The target is Sperm-associated antigen 1-like from Euteleostomi, possibly a single domain of it.

Target sequence: MDATALTEREKVLVASREKDKGNEAFKANDYEEAVLYYTRSLSVLPTVAGYNNRAQSEIKLQHWHNALNDCQKVLEMEPDNMKALLRRATVLEQQGNYQNAAEDLRNVLQTEPQNITATV

Starting nanobody (VHH), numbered sequentially along the chain: QVQLQESGGGLEQPGGSLRLSCATSGVISSIFILGWYRQAPGKQRELVATFARLGIIYYADFVEGRFTISRDNAKNTVYLQMNGLRPEDTAVYYCHALAETPNDLDYVDYWGQGTQVTVSS

The two are predicted to dock like this:
Amino acid sequence: MDATALTEREKVLVASREKDKGNEAFKANDYEEAVLYYTRSLSVLPTVAGYNNRAQSEIKLQHWHNALNDCQKVLEMEPDNMKALLRRATVLEQQGNYQNAAEDLRNVLQTEPQNITATV
Amino acid sequence: QVQLQESGGGLEQPGGSLRLSCATSGVISSIFILGWYRQAPGKQRELVATFARLGIIYYADFVEGRFTISRDNAKNTVYLQMNGLRPEDTAVYYCHALAETPNDLDYVDYWGQGTQVTVSS
């Protein structure tokens, strides 16, 4: 897809559509296909959601290095992003880096103090 | 879906003790973080104590060693042992869980209905 010919609005729509295709593949447990669609989405528009979802797909595939890179992309954009911290902690644990995994978990626990909606 | 049911609140004297319980049910394997928040009248809800994977336990500074979080996996129940109670601990205490959605792409917060803890002044 030629992203250089698209308006900003069109980029958002195309990236969202490709991400939705990735989500459908993920729900079907087709994680290699999910990675493909998320990669297409990110090539159009780099987004927190795209990187986060690709990271989770790479975790399911046990592609730890790729997952770590995607988590780090999210955290460059949003340093306190909960999903990325939780996923990076998972990857770091798998790599035996328990101290840094624990630090990511502590950051999550410290950054979720206010905006919590009760579900009953 | 995850369901949380608190119990164990009540009226206590300063220096006294209470043990709060939170029974968990539903898709319990989806729970990543589990613990306790509290909300005093006119104040925002605040974290009290919680634990996450890798054995990470967090206590808010105001706990000052007085409370202990623990769990009984056979009963799917988390506890908050509250010792050295002070009037400032008067609040509604809520069990909280952070859990993955069924598709594992998102996380969602679940809350119990709360249990009142009142410490006389």
């Amino acid at each position: 897809m030629d992203a250089t010919a698209l308006t900003e609005r069109e980029k958002v729509l195309v990236a969202s559509r490709e991400k939705d295709k990735g989500n459908e593949a993920f729900k079907a447990n087709d994680y290699e296909e999910a990675v493909l669609y998320y990669t297409r989405s990110l090539s159009v528009l780099p987004t927190v959601a795209g990187y986060n979802n690709r990271a989770q797909s790479e975790i399911k595939l046990q592609h730890w290095h790729n997952a770590l890179n995607d988590c780090q992309k999210v955290l460059e954009m949003e340093p306190d992003n909960m999903k990325a911290l939780l996923r990076r902690a998972t990857v770091l644990e798998q790599q035996g880096n328990y101290q840094n995994a624990a630090e990511d978990l502590r950051n999550v626990l410290q950054t979720e103090p206010q905006n919590i909606t009760a579900t009953v | 879906q995850v369901q949380l049911q608190e119990s164990g609140g009540g009226l206590e004297q300063p220096g006294g003790s209470l043990r709060l319980s939170c029974a968990t049910s539903g898709v319990i394997s989806s729970i990543f973080i589990l613990g306790w928040y509290r909300q005093a009248p006119g104040k925002q809800r605040e974290l009290v104590a919680t634990f996450a994977r890798l054995g990470i336990i967090y206590y808010a500074d105001f706990v000052e060693g007085r409370f202990t979080i623990s769990r009984d996996n056979a009963k799917n129940t988390v506890y908050l042992q509250m010792n050295g109670l002070r009037p400032e601990d008067t609040a509604v205490y809520y069990c909280h869980a952070l859990a993955e959605t069924p598709n594992d792409l998102d996380y969602v917060d679940y809350w119990g209905q709360g249990t009142q803890v009142t410490v006389s002044s």

All structures and binding effects described here come from computation rather than experiment.

## Round 1: T50S/I56K/N103Q

In the binder's CDR2, Thr50 rests against target Leu109 and Ile56 against target Ala102 and Leu105, while Asn103 in CDR3 meets target Lys27. Editing all three is predicted to weaken binding sharply relative to the starting design, which remains the running best. Ser50 and Gln103 keep the same partners, but Lys56 only grazes Ala102. A charged side chain on this nonpolar patch is a plausible cause, although the edits are not tested separately.

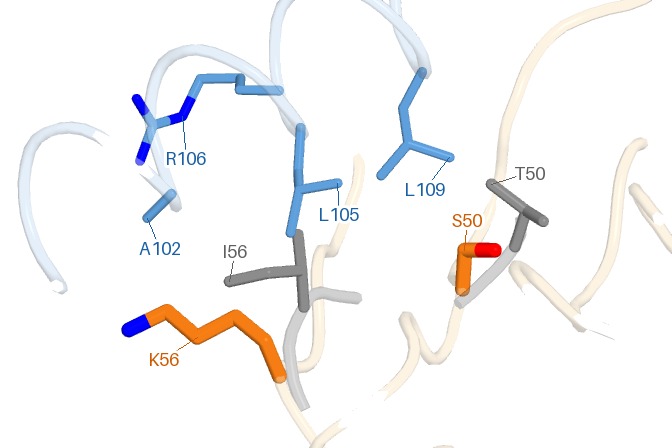
Binder edits I56K and T50S beside target Ala102, Leu105, Arg106 and Leu109, with old side chains in gray, new ones in orange and target residues in blue. Throughout, dashed lines are the polar contacts of just the one model drawn; a bond that most other predictions lack is treated as absent in the text.

## Round 2: I33L/Y58F/L105I

Binder Ile33 (CDR1) and Tyr58 (CDR2) both contact target Leu109, and Tyr58 also reaches Gln110. The binder's Leu105 (CDR3) lies against target Asn23, Phe26, Asn53 and Gln56, and its backbone hydrogen-bonds to Arg87. The variant ranks about level with the running best and is not kept.

The pose shifts, and Phe58 spreads over target Leu105, Arg106, Leu109, Ile116 and Ala118. Meanwhile, Leu33 nearly loses Leu109, and Ile105 gives up Asn53 and Gln56. These gains and losses may cancel.

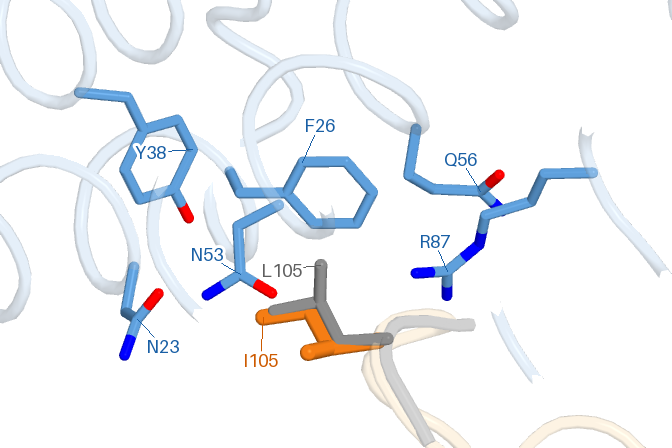
Binder edit L105I with target Asn23, Phe26, Tyr38, Asn53, Gln56 and Arg87.

## Round 3: D104F

Binder Asp104 in CDR3 touches target Phe26, forms a salt bridge with Lys60 and hydrogen-bonds through its backbone to Gln56 and Arg87. With phenylalanine here, the modelled interface deteriorates, and the edit is dropped. Phe104 retains Phe26 and the bond to Gln56 but loses the links to Lys60 and Arg87. A bulky hydrophobic ring probably fits poorly among these polar side chains.

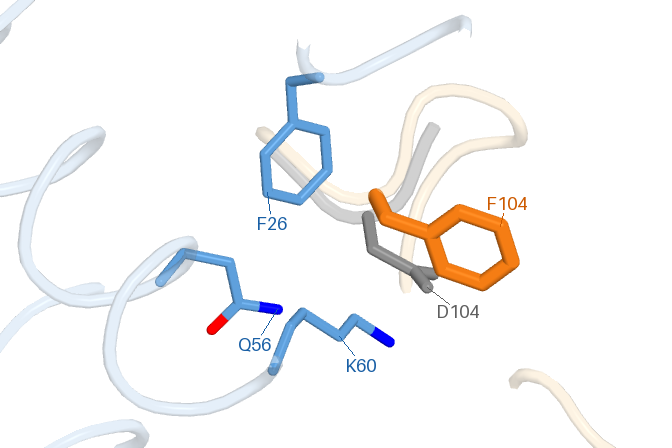
Binder edit D104F with target Phe26, Gln56 and Lys60.

## Round 4: L54I/D104E/D106P

Binder Leu54 in CDR2 sits against target Glu93, Ala101 and Leu105. In CDR3, Asp104 pairs with target Lys60 and Asp106 with target Lys83. The variant ranks far worse and is discarded. It yields no reliable bound arrangement, so there are no contacts to explain the result. Proline removes a charge and constrains the backbone, which could disrupt CDR3, but either of the other edits may contribute.

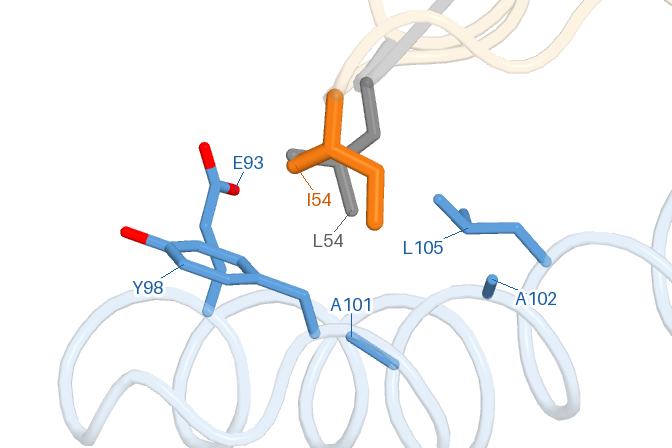
Binder edit L54I with target Glu93, Tyr98, Ala101, Ala102 and Leu105.

## Round 5: R53K/L98A/L105F

Binder Arg53 (CDR2) brushes target Leu105, and Leu98 (CDR3) contacts target Met82. The binder's Leu105 occupies the site around target Phe26. Together the edits are predicted to weaken binding, and none is carried forward.

Lys53 makes only glancing contact with target Thr90, Glu93 and Leu105, and Ala98 has no stable partner. Phe105 keeps Asn23, Phe26, Asn53 and the backbone bond to Arg87 but loses Gln56, while binder Asp109 picks up target Pro113. The loss of hydrophobic bulk at position 98 may be the main cost.

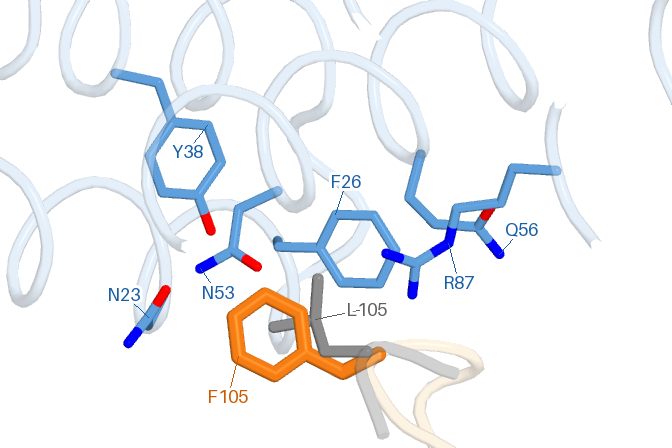
Binder edit L105F with target Asn23, Phe26, Tyr38, Asn53, Gln56 and Arg87.

## Round 6: L98I

Binder Leu98, which lies against target Met82, becomes its isomer. Predicted binding is essentially unchanged, so the starting design stays. In a shifted pose, Ile98 holds Met82 and also reaches target Ile116. Either aliphatic side chain appears adequate for this nonpolar spot.

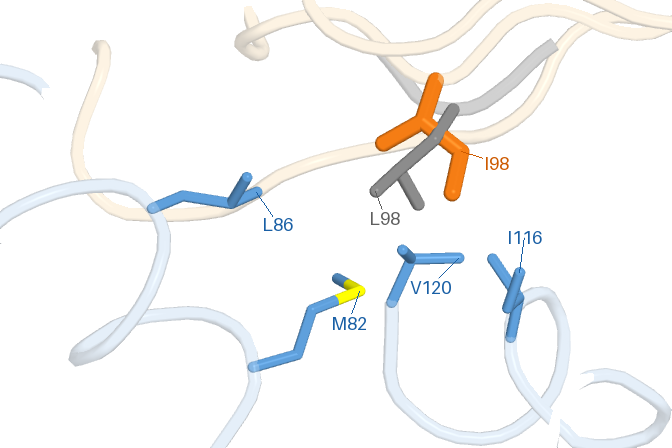
Binder edit L98I with target Met82, Leu86, Ile116 and Val120.

## Round 7: I33Y

Binder Ile33 in CDR1 contacts only target Leu109. Tyrosine at this position is predicted to strengthen binding, and the variant becomes the running best.

Tyr33 extends across target Leu86, Leu105, Val108 and Leu109 and hydrogen-bonds to the backbone of that Leu105. Binder Arg53 also gains a salt bridge with target Glu93. The likely benefit is that the ring covers a hydrophobic patch on the target's helices that isoleucine reaches only at its edge.

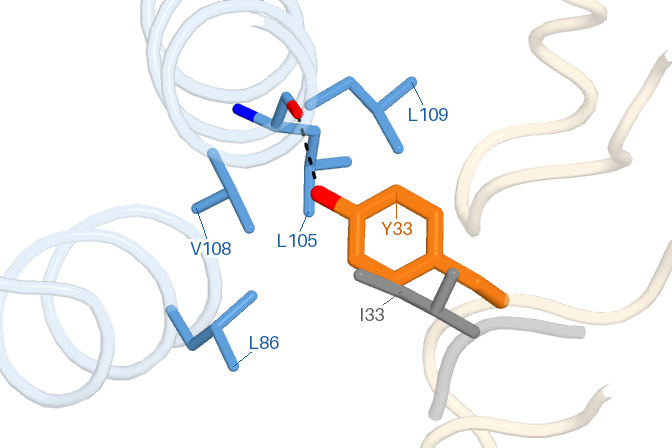
Binder edit I33Y with target Leu86, Leu105, Val108 and Leu109.

## Round 8: Y33W/L54G

Binder Tyr33 covers the leucine-rich patch, and Leu54 now contacts target Glu93, Tyr98, Ala101 and Leu105. The modelled interface deteriorates markedly when both are edited, so the running best stands.

Trp33 keeps the hydrophobic partners but not the hydrogen bond, and Gly54 makes no lasting contact. The pose moves, separating binder Arg53 from target Glu93 and binder Ile56 from target Ala102. Removing the leucine probably loosens CDR2, though the larger ring could share the blame.

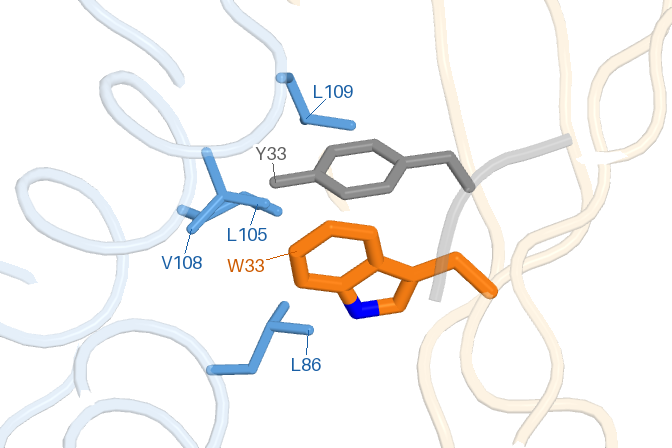
Binder edit Y33W with target Leu86, Leu105, Val108 and Leu109.

## Round 9: D104I/D106Q/Y107W

In CDR3, Asp104 and Asp106 form salt bridges with target Lys60 and Lys83, respectively, and Tyr107 lies against target Met82, Lys83 and Leu86. This combination ranks much worse than the running best and is set aside.

Ile104 only skims target Phe26, and Gln106 contacts target Ala118 instead of Lys83. Trp107 trades Met82 for Arg87 and makes a main-chain hydrogen bond with Ala118. Losing both acidic groups beside a basic surface may outweigh anything the tryptophan adds.

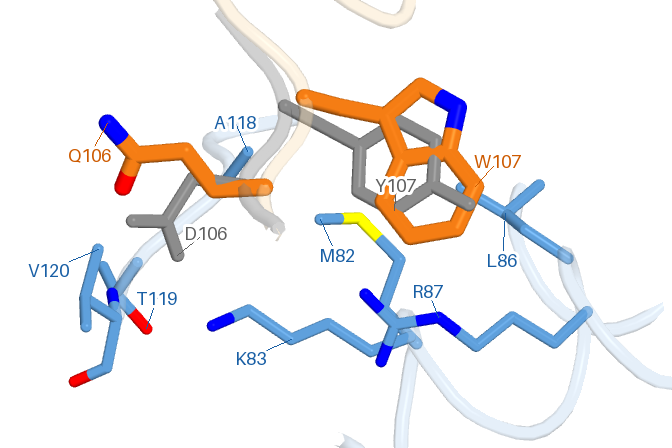
Binder edits Y107W and D106Q with target Met82, Lys83, Leu86, Arg87, Ala118, Thr119 and Val120.

## Round 10: D104N/L105V

Binder Asp104 engages target Phe26, Gln56 and Lys60, while the binder's Leu105 contacts target Asn23, Phe26 and Asn53. The pair of edits has little effect on predicted binding and is not adopted.

Asn104 keeps only a faint contact with Phe26. Val105 loses Asn23 but preserves the backbone bond to target Arg87, which binder Tyr107 now also touches. The Lys60 salt bridge thus seems dispensable, suggesting that side-chain fit mattered more than charge in round 3.

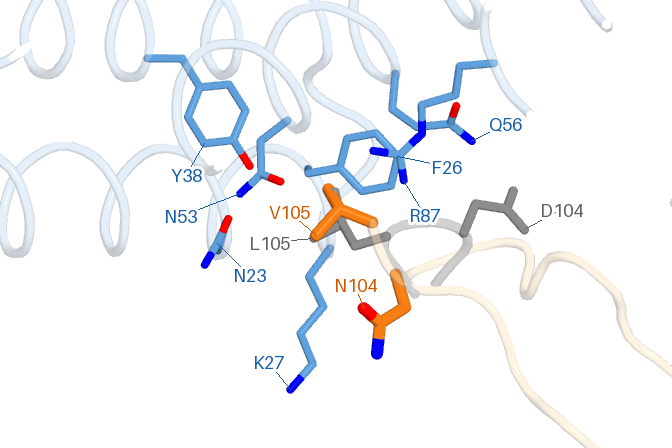
Binder edits L105V and D104N with target Asn23, Phe26, Lys27, Tyr38, Asn53, Gln56 and Arg87.

## Round 11: I56V/Y107F

Binder Ile56 touches target Ala102, and binder Tyr107 contacts target Met82, Lys83 and Leu86. Trimming a methyl group from one and a hydroxyl from the other improves the modelled interface, and both edits join I33Y in the running best.

Val56 and Phe107 keep the same partners. Elsewhere, binder His96 gains target Ile116, and the bridge from binder Arg53 to target Glu93 disappears. The smaller nonpolar side chains may seat more comfortably, but the contacts do not clearly explain the gain.

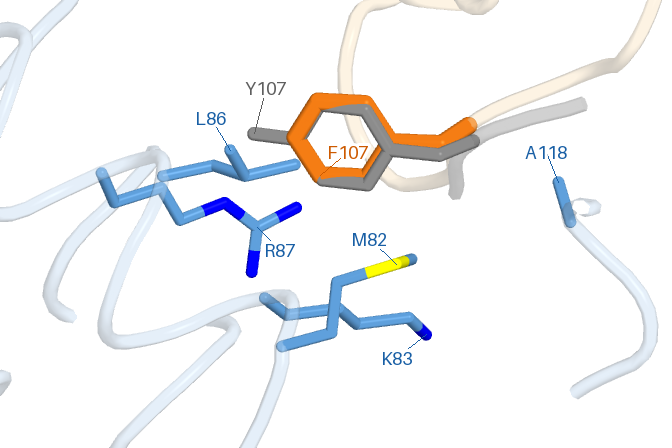
Binder edit Y107F with target Met82, Lys83, Leu86, Arg87 and Ala118.

## Round 12: Y33L/A52L/F107Y

Binder Tyr33 spans the leucine-rich patch and now reaches target Ile116. Ala52 in CDR2 touches target Leu105, and Phe107 lies against target Met82, Lys83 and Leu86. The edited design ranks worse, leaving the running best in place.

Leu33 retains only target Leu105, Leu52 moves to target Ala89 and Glu93, and Tyr107 loses Met82. Binder Phe32, Leu47 and Leu54 make new contacts, but Thr50 loses target Leu109, Leu54 loses Ala101 and His96 loses Ile116. The result is consistent with a preference for an aromatic ring at position 33, without isolating it.

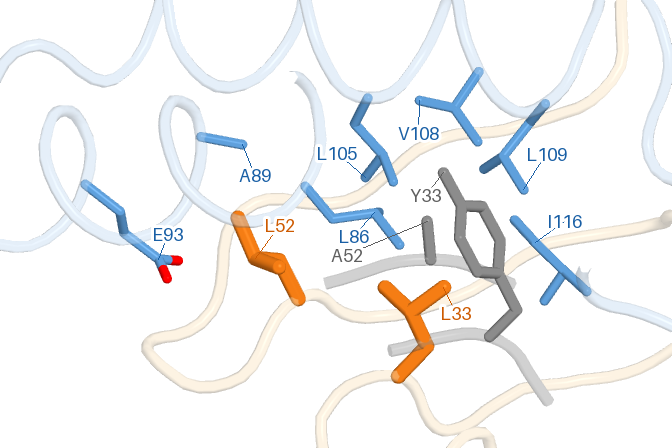
Binder edits Y33L and A52L with target Leu86, Ala89, Glu93, Leu105, Val108, Leu109 and Ile116.

## Round 13: N103W

Binder Asn103 in CDR3 lightly touches target Phe26, Lys27 and Asn29. Tryptophan leaves predicted binding about where it was and is not retained. Trp103 likewise only brushes Phe26 and Lys27. Binder Arg53 regains target Glu93, while binder Phe107 loses target Met82. Position 103 probably lies too near the rim for added bulk to help.

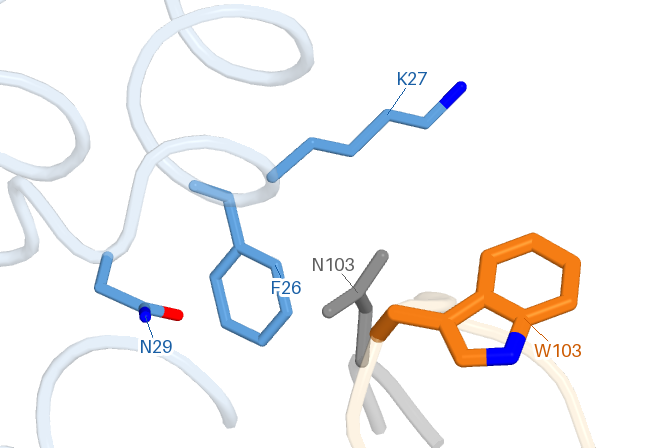
Binder edit N103W with target Phe26, Lys27 and Asn29.

## Round 14: Y33F/L54F

Binder Tyr33 covers the leucine-rich patch and hydrogen-bonds to the backbone of target Leu105, while binder Leu54 contacts target Glu93, Ala101 and Leu105. The double phenylalanine variant ranks on a par with the running best and does not replace it.

Phe33 keeps the patch without the hydrogen bond or Ile116, and Phe54 exchanges Ala101 for Ala89. As the pose shifts, binder Tyr58 bonds to the backbone of target Ala102 and Leu47 meets target Leu109, while Val56, His96 and Glu100 lose contacts. The ring at position 33 may matter more than its hydroxyl, although the rearrangement could mask a loss.

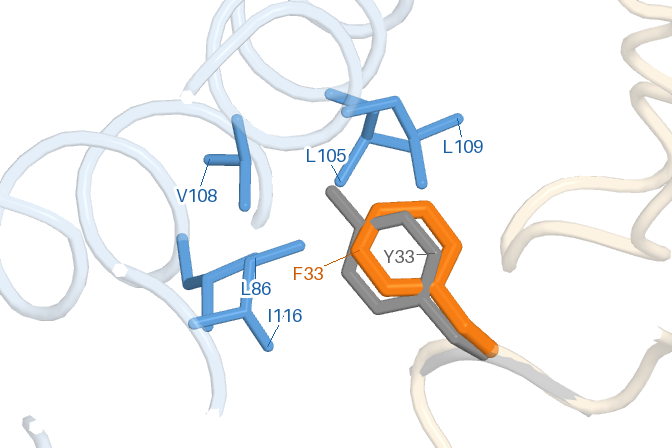
Binder edit Y33F with target Leu86, Leu105, Val108, Leu109 and Ile116.

## Round 15: N103D/D104G/L105F

In the running best, binder Asn103 and Asp104 make only marginal contacts near target Phe26. The binder's Leu105 lies against target Asn23, Phe26 and Asn53. These edits are predicted to strengthen binding, and all three are carried forward.

Asp103 sits loosely by target Phe26, Lys27 and Lys60, and the Gly104 backbone hydrogen-bonds to target Gln56, which binder Glu100 releases. Phe105 adds Lys27 and keeps the backbone bond to Arg87. Binder Leu47 gains target Pro113, and binder Phe107 gains Arg87. Glycine may let the loop settle around the larger ring, with Asp103 keeping a negative charge near the lysines. No single edit can be credited, and L105F also appeared in the poorer variant of round 5.

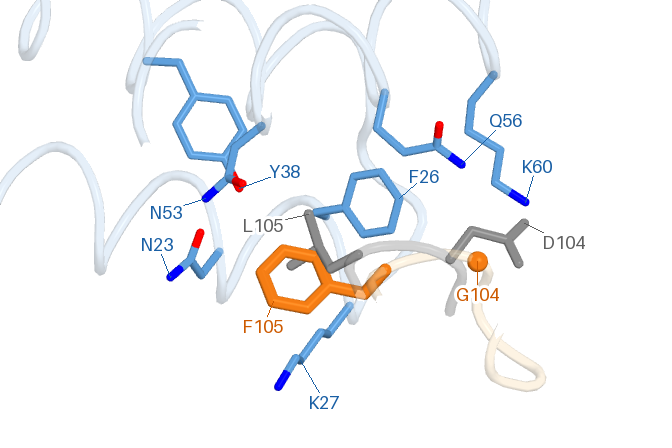
Binder edits L105F and D104G with target Asn23, Phe26, Lys27, Tyr38, Asn53, Gln56 and Lys60.

## The final design and what the predictions favor

The best design overall carries I33Y/I56V/N103D/D104G/L105F/Y107F. It ranks far better than the start, and its interface is modelled with confidence.

Final sequence: QVQLQESGGGLEQPGGSLRLSCATSGVISSIFYLGWYRQAPGKQRELVATFARLGVIYYADFVEGRFTISRDNAKNTVYLQMNGLRPEDTAVYYCHALAETPDGFDFVDYWGQGTQVTVSS

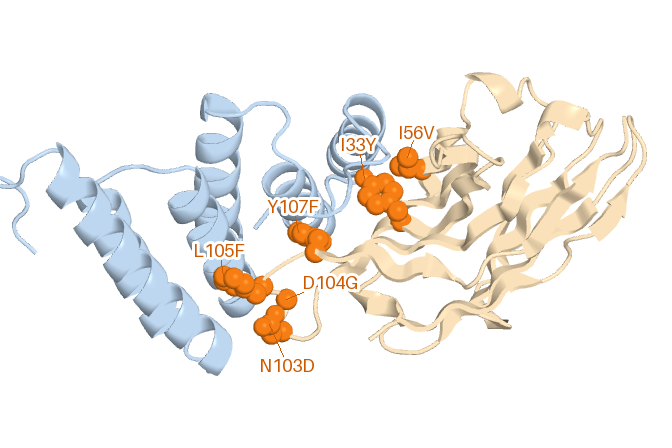
The final complex, with the target in pale blue, the binder in pale orange and side chains that differ from the start as orange spheres.

The predictions favor hydrophobic coverage of target Leu86, Leu105, Val108 and Leu109. The best-supported choice is an aromatic ring at binder position 33, with tyrosine the only edit that improves the ranking on its own. Nearby, the favored designs have a sizeable nonpolar residue at binder position 54, a compact one at 56, and leucine or isoleucine at 98, facing target Met82 or Ile116.

On the more polar, basic side of the site, they favor a hydrophobic residue at binder position 105 against target Phe26, with its backbone bonded to Arg87. They also retain binder Asp106 opposite target Lys83 and place phenylalanine at 107 beside target Leu86. Position 104 appears to suit glycine or a small polar residue, and position 103 seems permissive.

A bulky hydrophobic residue at binder position 104 is best avoided. Lysine at 56, truncation at 54 or 98, and replacement of Asp106 also accompany weaker predicted binding, although each is seen only alongside other edits.